The target is a bacterial STAS domain-containing protein.

Target sequence: MKPIFECDGEVCHISGATTFSYLDGLSKDLLTHAGKQQDMKIDLKQVSDCDSAFVALLMACLQIKKKQNQTLSLFGCPKKVLEMIDVYGLAESGIQIG

Starting nanobody, numbered sequentially along the chain: QVQLQESGGGLVQAGGSLRLSCVASGRTISTDVVVWFRQAPGKERKFVAAIPDDFTNYAESVKGRFTISRDNAKNTVHLQMNSLKPEDTAVYYCHSLDLELGRFYWGKGTQVTVSS

The predicted pose of the binder on its target:
Amino acid sequence: MKPIFECDGEVCHISGATTFSYLDGLSKDLLTHAGKQQDMKIDLKQVSDCDSAFVALLMACLQIKKKQNQTLSLFGCPKKVLEMIDVYGLAESGIQIG
Amino acid sequence: QVQLQESGGGLVQAGGSLRLSCVASGRTISTDVVVWFRQAPGKERKFVAAIPDDFTNYAESVKGRFTISRDNAKNTVHLQMNSLKPEDTAVYYCHSLDLELGRFYWGKGTQVTVSS
Repeated sequence: MKPIFECDGEVCHISGATTFSYLDGLSKDLLTHAGKQQDMKIDLKQVSDCDSAFVALLMACLQIKKKQNQTLSLFGCPKKVLEMIDVYGLAESGIQIG
Repeated sequence: QVQLQESGGGLVQAGGSLRLSCVASGRTISTDVVVWFRQAPGKERKFVAAIPDDFTNYAESVKGRFTISRDNAKNTVHLQMNSLKPEDTAVYYCHSLDLELGRFYWGKGTQVTVSS
């Protein structure tokens, strides 16, 4: 299942599998979006699978947003994503979970 | 051609220490997000530690025992592993995320074996 990244105004949506084998296209899209001078808001409700590579990608987005003095917010996180965020300590690093 | 090479693994008794290195060639990784993973026989790769720009993250199972750090002069990321346990036995992989191209790079891994 290839992931899809689509933006609808200020909120972007990711759907599909965000695992190692599918991430090259998604990572380019997300990192390009993170480079914009605006807060980053991502709806993850439709993410069907993830692994630690996706979390590493989210850390990279957070790093970019921190340097821009802007925020990264995640919405609709599936249970697996929430568990990985907790294991990786990302809430302590400033990622916002809505 | 970008290459990552892990080193520093080996056989060590429980309670001992090892220092792993991830050295890059073909590009500078000083601004990459670098992550260590490990894979025990027959298991999925699991997160160990990450070093984004100026903060670090650790898996709960290694917190307080492992330290990730950068040596940008040598284009290298280290994983200092203390108080090793048999459960730490695995192949350790270094992954680097190129923030400009959105590409992941990783090496072939280095074996760590902790005997009781």

All structures here are computed, and every verdict on binding is a prediction, not a measurement.

Trial 1 mutates the binder from T to S at position 31 and V to L at position 35, where it grazes target Q63 and A56, respectively. Predicted binding is essentially unchanged, and the starting design remains the parent. L35 rests more fully on target A56, with no evident benefit.

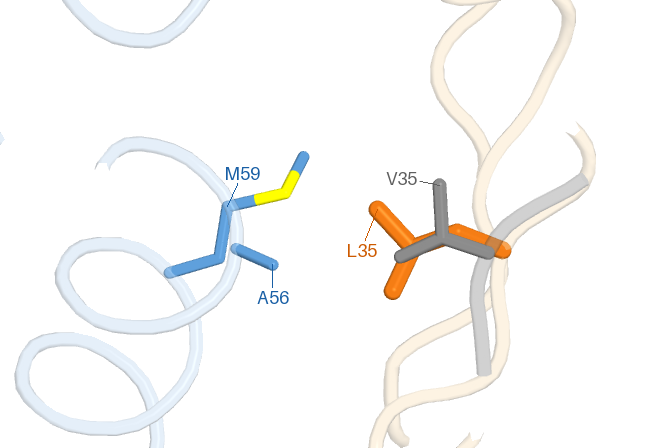
V to L at position 35 near target A56 and M59, with the old side chain gray, the new one orange and target residues blue. Throughout, dashed lines are the polar contacts of just the one model drawn; only those that persist from model to model count as bonds in the text.

Trial 2 makes A to V at position 59, at the edge of target V87, and G to N at position 102, whose backbone hydrogen-bonds to target S27. The pair is predicted to weaken binding and is dropped. No reliable pose emerges, though N may be too large for the space around the glycine.

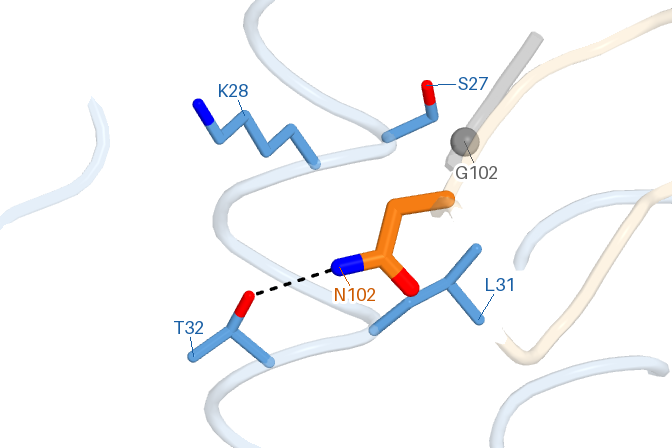
G to N at position 102, with target S27, K28 and L31.

Trial 3 combines Y to L at position 58, L to Y at position 99 and F to Y at position 104. Y58 brushes target V87, L99 lies against target L31 and A60, and F104 against target L23 and A53. This set is predicted to diminish binding, so the parent stays. Its placement is uncertain, but the two new tyrosines may fit these nonpolar patches poorly.

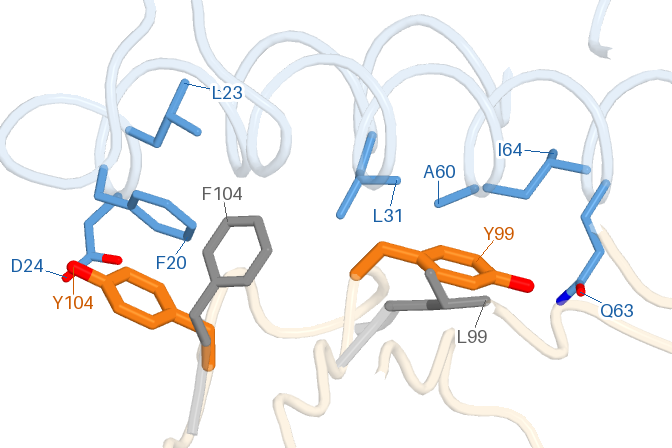
F to Y at position 104 and L to Y at position 99, overlaid on the parent's pose near target L23, L31 and A60.

Trial 4 brings D to T at position 53 and L to E at position 101. D53 contacts target Q63, including a backbone hydrogen bond, and forms a salt bridge with target K67; L101 skims target K28. Predicted binding holds steady, and neither mutation is kept. T53 retains the backbone bond and hydrogen-bonds to both target residues, perhaps compensating for the lost charge. E101 stays marginal.

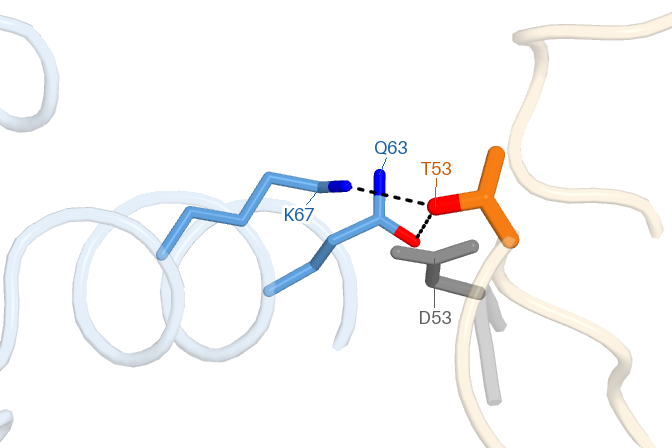
D to T at position 53, with target Q63 and K67.

Trial 5 makes L to F at position 99, G to D at position 102 and R to K at position 103. L99 covers target L31 and A60, G102 bonds to target S27, and R103 lightly meets target D24 and S27. The combination is predicted to weaken binding and is discarded. Without a dependable pose, crowding or repulsion between D102 and target D24 are only guesses.

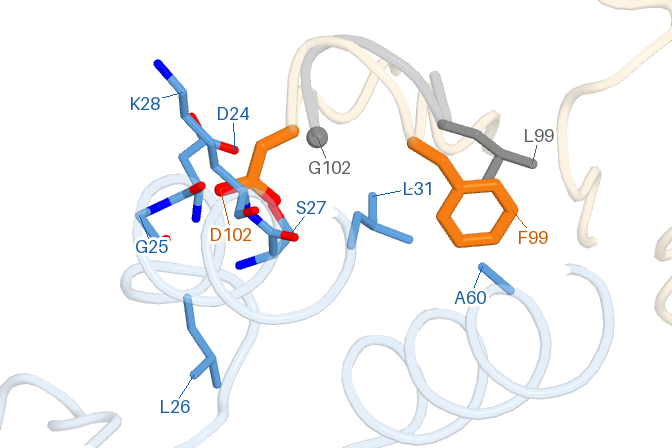
L to F at position 99 and G to D at position 102, overlaid on the parent's pose near target D24, S27, L31 and A60.

Trial 6 changes P to H at position 52 and D to N at position 53. Both old residues lean on target Q63, and D53 pairs with target K67. The change is predicted to diminish binding and is not kept. The binder cannot be placed reliably. Since T53 does without the charge, the bulky H52 is a plausible cause.

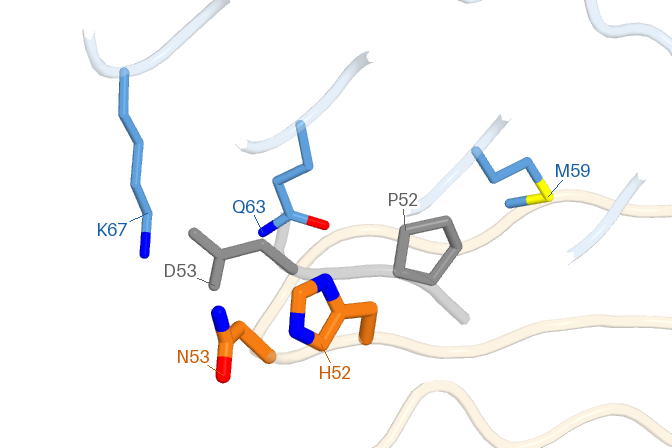
D to N at position 53 and P to H at position 52, with target M59, Q63 and K67.

Trial 7 introduces V to L at position 33, P to V at position 52 and F to H at position 104. These residues rest on target A60, on Q63, and on L23 and A53, respectively. The trio is predicted to boost binding and becomes the parent. L33 spans target A56 and A60, V52 stays on target Q63, and H104 keeps target L23 while hydrogen-bonding to target D24 and S27. Binder E100 gains a backbone bond to target K28, while D53 and G102 lose theirs. Better coverage of the alanines and a ring with polar partners may both help.

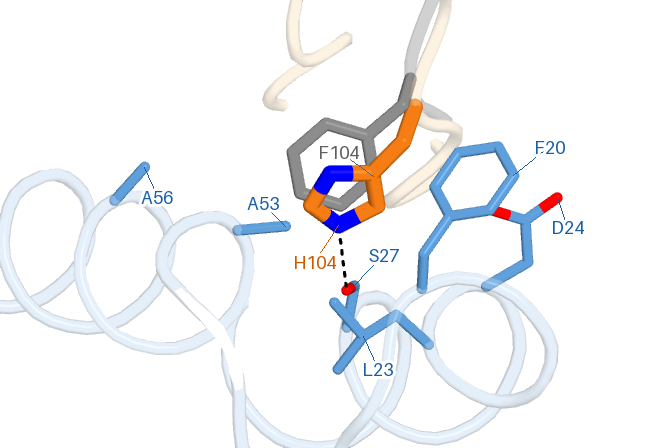
F to H at position 104, with target L23, D24, S27 and A53.

Trial 8 makes N to L at position 57, D to V at position 98 and L to S at position 99. N57 hydrogen-bonds to the backbone of target Y88, D98 grazes target L31, and L99 now only grazes target L31 and A60. These mutations are predicted to weaken binding sharply and are dropped. No trustworthy pose results; L57 may give up the bond without gaining useful packing, or the CDR3 loop may be disturbed.

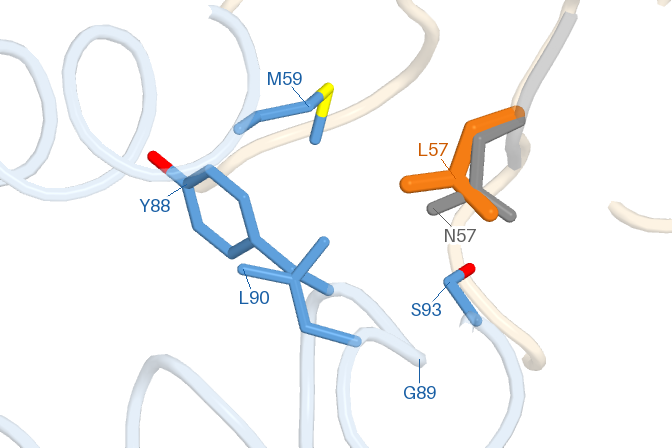
N to L at position 57, overlaid on the parent's pose near target M59, Y88 and L90.

Trial 9 tests L to A at position 97, D to Y at position 98 and L to M at position 101. L97 sits against target L57, while the others brush target L31 and K28. The set is predicted to diminish binding greatly, and the parent stands. The pose is unresolved, but alanine probably leaves a hydrophobic gap.

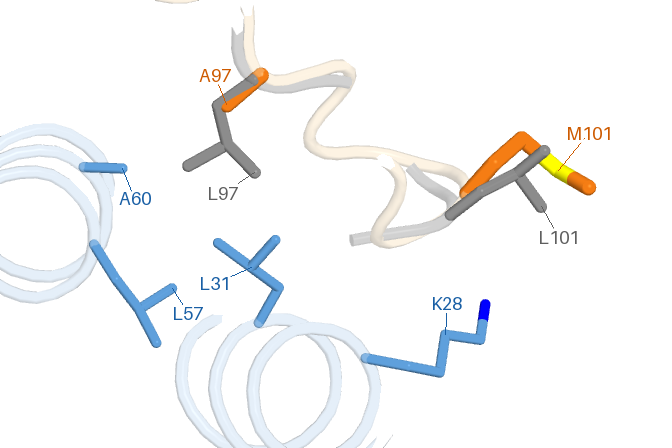
L to A at position 97 and L to M at position 101, overlaid on the parent's pose near target K28, L31 and L57.

Trial 10 makes A to R at position 50, which lies against target M59, and A to Y at position 59, just touching target V87. The pair is predicted to weaken binding severely and is discarded. No credible pose is found. Both side chains grow considerably, and arginine may force a charge against methionine.

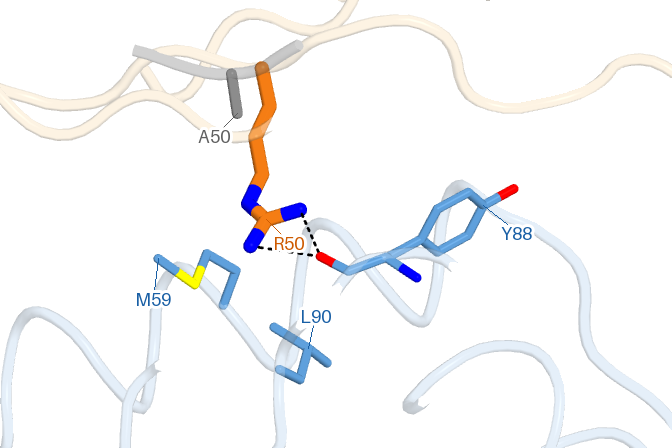
A to R at position 50, with target M59, Y88 and L90.

Trial 11 pairs N to M at position 57 with G to A at position 102. N57 bonds to the backbone of target Y88, and G102 skims target L23, D24, S27, K28 and L31. The pair is predicted to strengthen binding greatly and is carried forward. In a shifted pose, M57 nestles among target V55, A56, M59 and Y88, and A102 meets target K28. Binder V35 and F37 reach target Y22, while A50 leaves target M59. Flexible, unbranched methionine may fit this hydrophobic patch better than leucine, although neither mutation is tested alone.

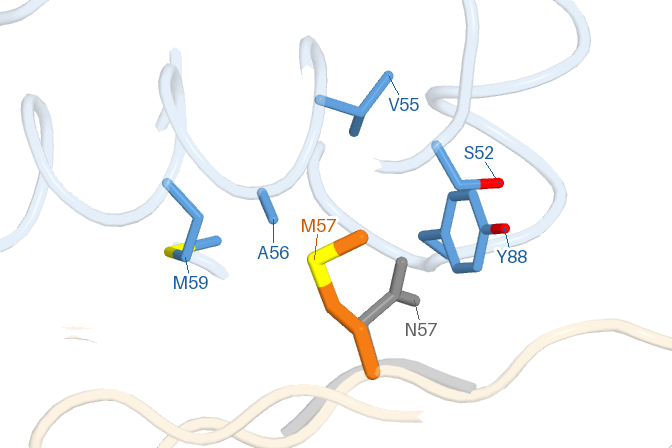
N to M at position 57, with the old binder overlaid on the new pose near target V55, A56, M59 and Y88.

Trial 12 makes T to D at position 31, F to M at position 55 and Y to Q at position 58. T31 has no lasting contact, F55 lies on target M59, L90 and S93, and Y58 brushes target Y88. Together they are predicted to boost binding, giving a new parent. M55 settles against target M59, L62 and Q63, possibly following the helix better than a rigid ring. D31 and Q58 remain peripheral, and binder D53 exchanges its salt bridge for contact with target Q63.

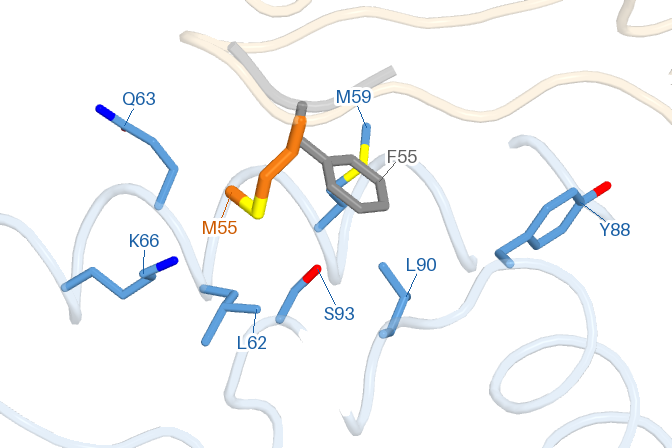
F to M at position 55, with target M59, L62, Q63, L90 and S93.

Trial 13 combines D to E at position 31, H to Y at position 95 and L to I at position 99. D31 grazes target K67, H95 has no stable partner, and L99 covers target L31, A60 and I64. The variant is predicted to diminish binding sharply and is set aside. Y95 reaches target L23 and E31 stays marginal, but I99 loses target A60, suggesting that leucine's shape matters.

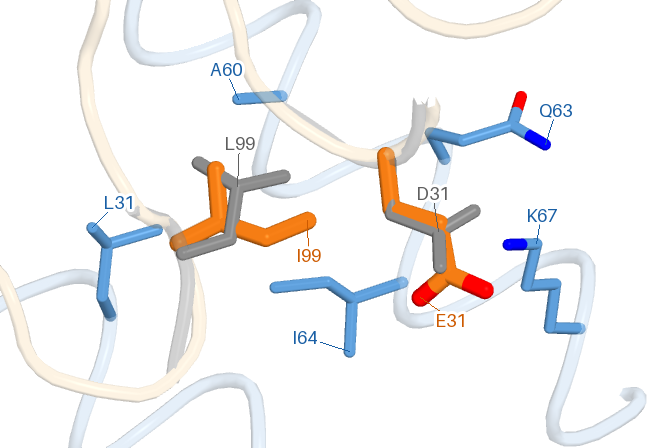
L to I at position 99 and D to E at position 31, with target L31, A60, I64 and K67.

Trial 14 makes L to I at position 97, D to T at position 98 and L to F at position 99. All three touch target L31, D98 only lightly, and L99 also reaches target A60 and I64. This is predicted to weaken binding greatly, so the parent stays. I97 moves to target L23 and S27, F99 keeps the same partners, and binder D53 regains its salt bridge. The contacts do not readily explain so large a loss.

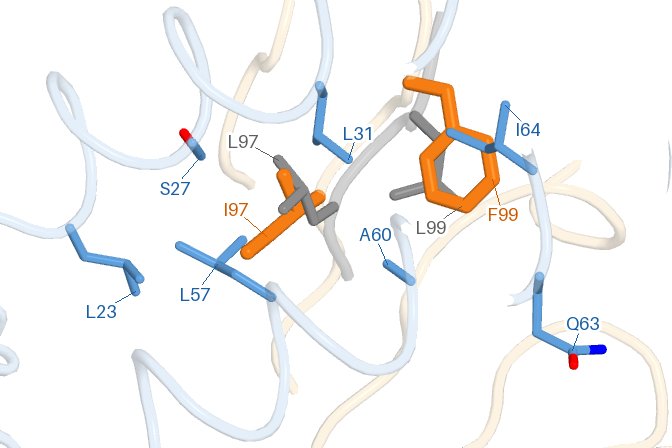
L to F at position 99 and L to I at position 97, with target L23, S27, L31, A60 and I64.

Trial 15 brings L to F at position 33, V to Q at position 52 and M to F at position 55. L33 covers target A56 and A60; V52 and M55 share target M59 and Q63, also touching target A60 and L62, respectively. The set is predicted to diminish binding severely and is dropped. The pose shifts: F33 moves to target M59 and A60, Q52 hydrogen-bonds to target K67, F55 keeps only target Q63, and M57 loses target V55 and A56. Larger side chains probably disrupt the close nonpolar fit.

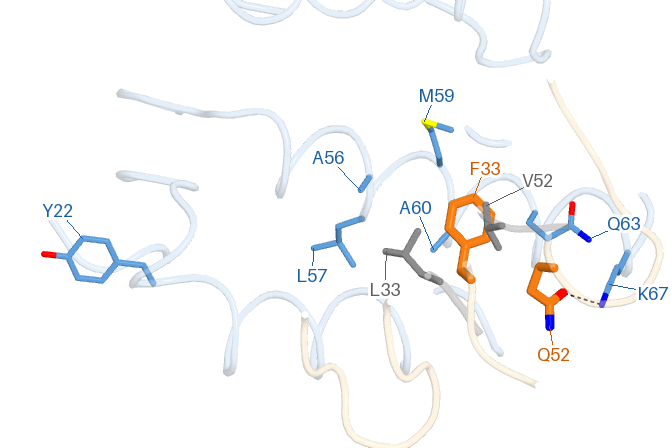
L to F at position 33 and V to Q at position 52, with target A56, M59, A60, Q63 and K67.

Trial 16 changes I to F at position 51 and T to I at position 56, both in faint contact with target M59. The pair is predicted to strengthen binding and becomes the parent. F51 only brushes target Q63 and I56 has no persistent contact, so the effect is probably indirect, through the shape of CDR2. The pose shifts, giving binder D31 a backbone bond to target Q63 and bringing L33 onto target M59 and F37 onto target S52, while some other packing is lost.

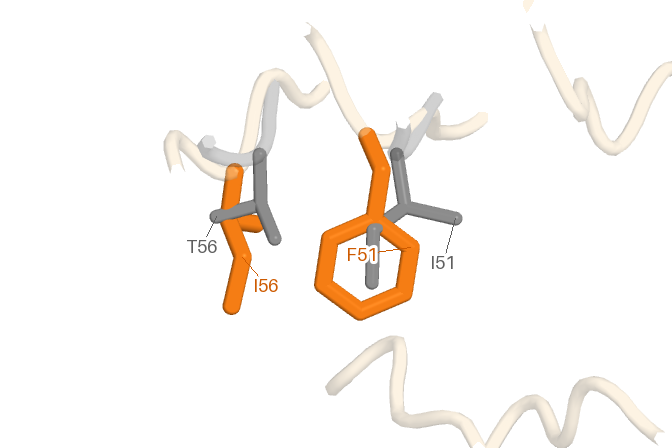
I to F at position 51 and T to I at position 56, with the old binder overlaid on the new pose and no target residue close enough to draw.

Trial 17 makes F to T at position 51, D to Q at position 53 and Q to L at position 58. F51 grazes target Q63, D53 bonds to it through the backbone, and Q58 skims target Y88 and G89. The trio is predicted to weaken binding and is not kept. Q53 touches target Q63 without the bond, and the pose moves, undoing the gains at D31, L33 and F37. F51 may help hold the parent's arrangement.

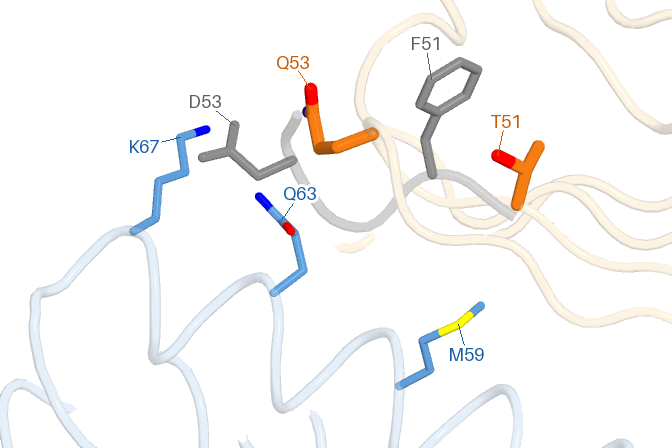
D to Q at position 53 and F to T at position 51, with target M59, Q63 and K67.

Trial 18 tests D to Y at position 31 and L to I at position 33. D31 has its backbone bond to target Q63, and L33 spans target A56, M59 and A60. The pair is predicted to diminish binding greatly and is discarded. No reliable pose remains; isoleucine may lack leucine's reach, or tyrosine may crowd the loop.

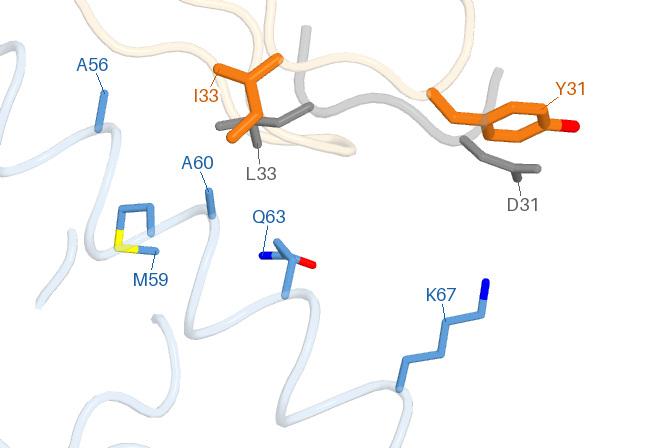
L to I at position 33 and D to Y at position 31, with target A56, M59, A60 and Q63.

The best design comes from trial 16 and carries the mutations of trials 7, 11, 12 and 16. It has a confidently modelled interface and is predicted to bind far more strongly than the start.

Final sequence: QVQLQESGGGLVQAGGSLRLSCVASGRTISDDLVVWFRQAPGKERKFVAAFVDDMIMQAESVKGRFTISRDNAKNTVHLQMNSLKPEDTAVYYCHSLDLELARHYWGKGTQVTVSS

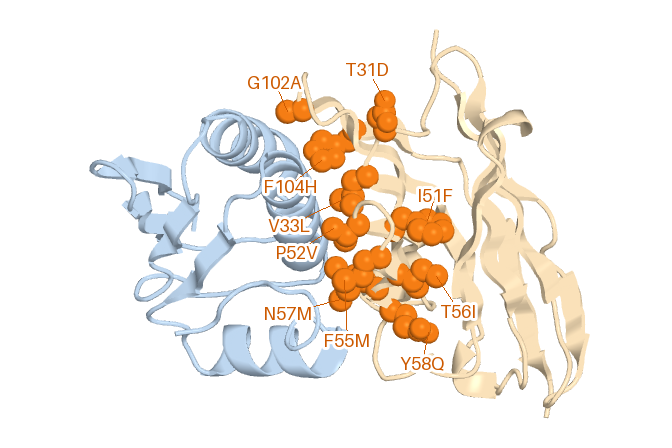
The final complex, with the target pale blue, the binder pale orange and side chains that differ from the start as orange spheres.

Against this target, the predictions favor close, moderately sized nonpolar side chains along the helix bearing A56, M59, A60, Q63 and I64. Binder L33, V52 and L99 cover it, with L97 on target L31. Flexible methionines suit binder positions 55 and 57, which end up at target S93 and, for M57, also M59 and L90. Framework aromatics add to this: binder F47 lies on target V55, M59 and Y88, and F37 and W106 on target F20.

Around that core, the models favor a small A102 against target S27 and K28, a polar H104 ring beside target L23, D24 and S27, and backbone bonds from binder D31 and D53 to target Q63. Binder E60 bonds to the backbone of target V87, and binder K63 pairs with target E92. The salt bridge to target K67 appears dispensable, whereas binder F51 and I56 may matter despite hardly touching the target.

The predictions disfavor variants that replace the leucines at binder positions 33, 97 and 99, even with isoleucine, that enlarge the alanines at 50 and 59, or that put larger polar residues at 52 or 102. Because mutations always come in groups, these preferences for individual positions remain inferences.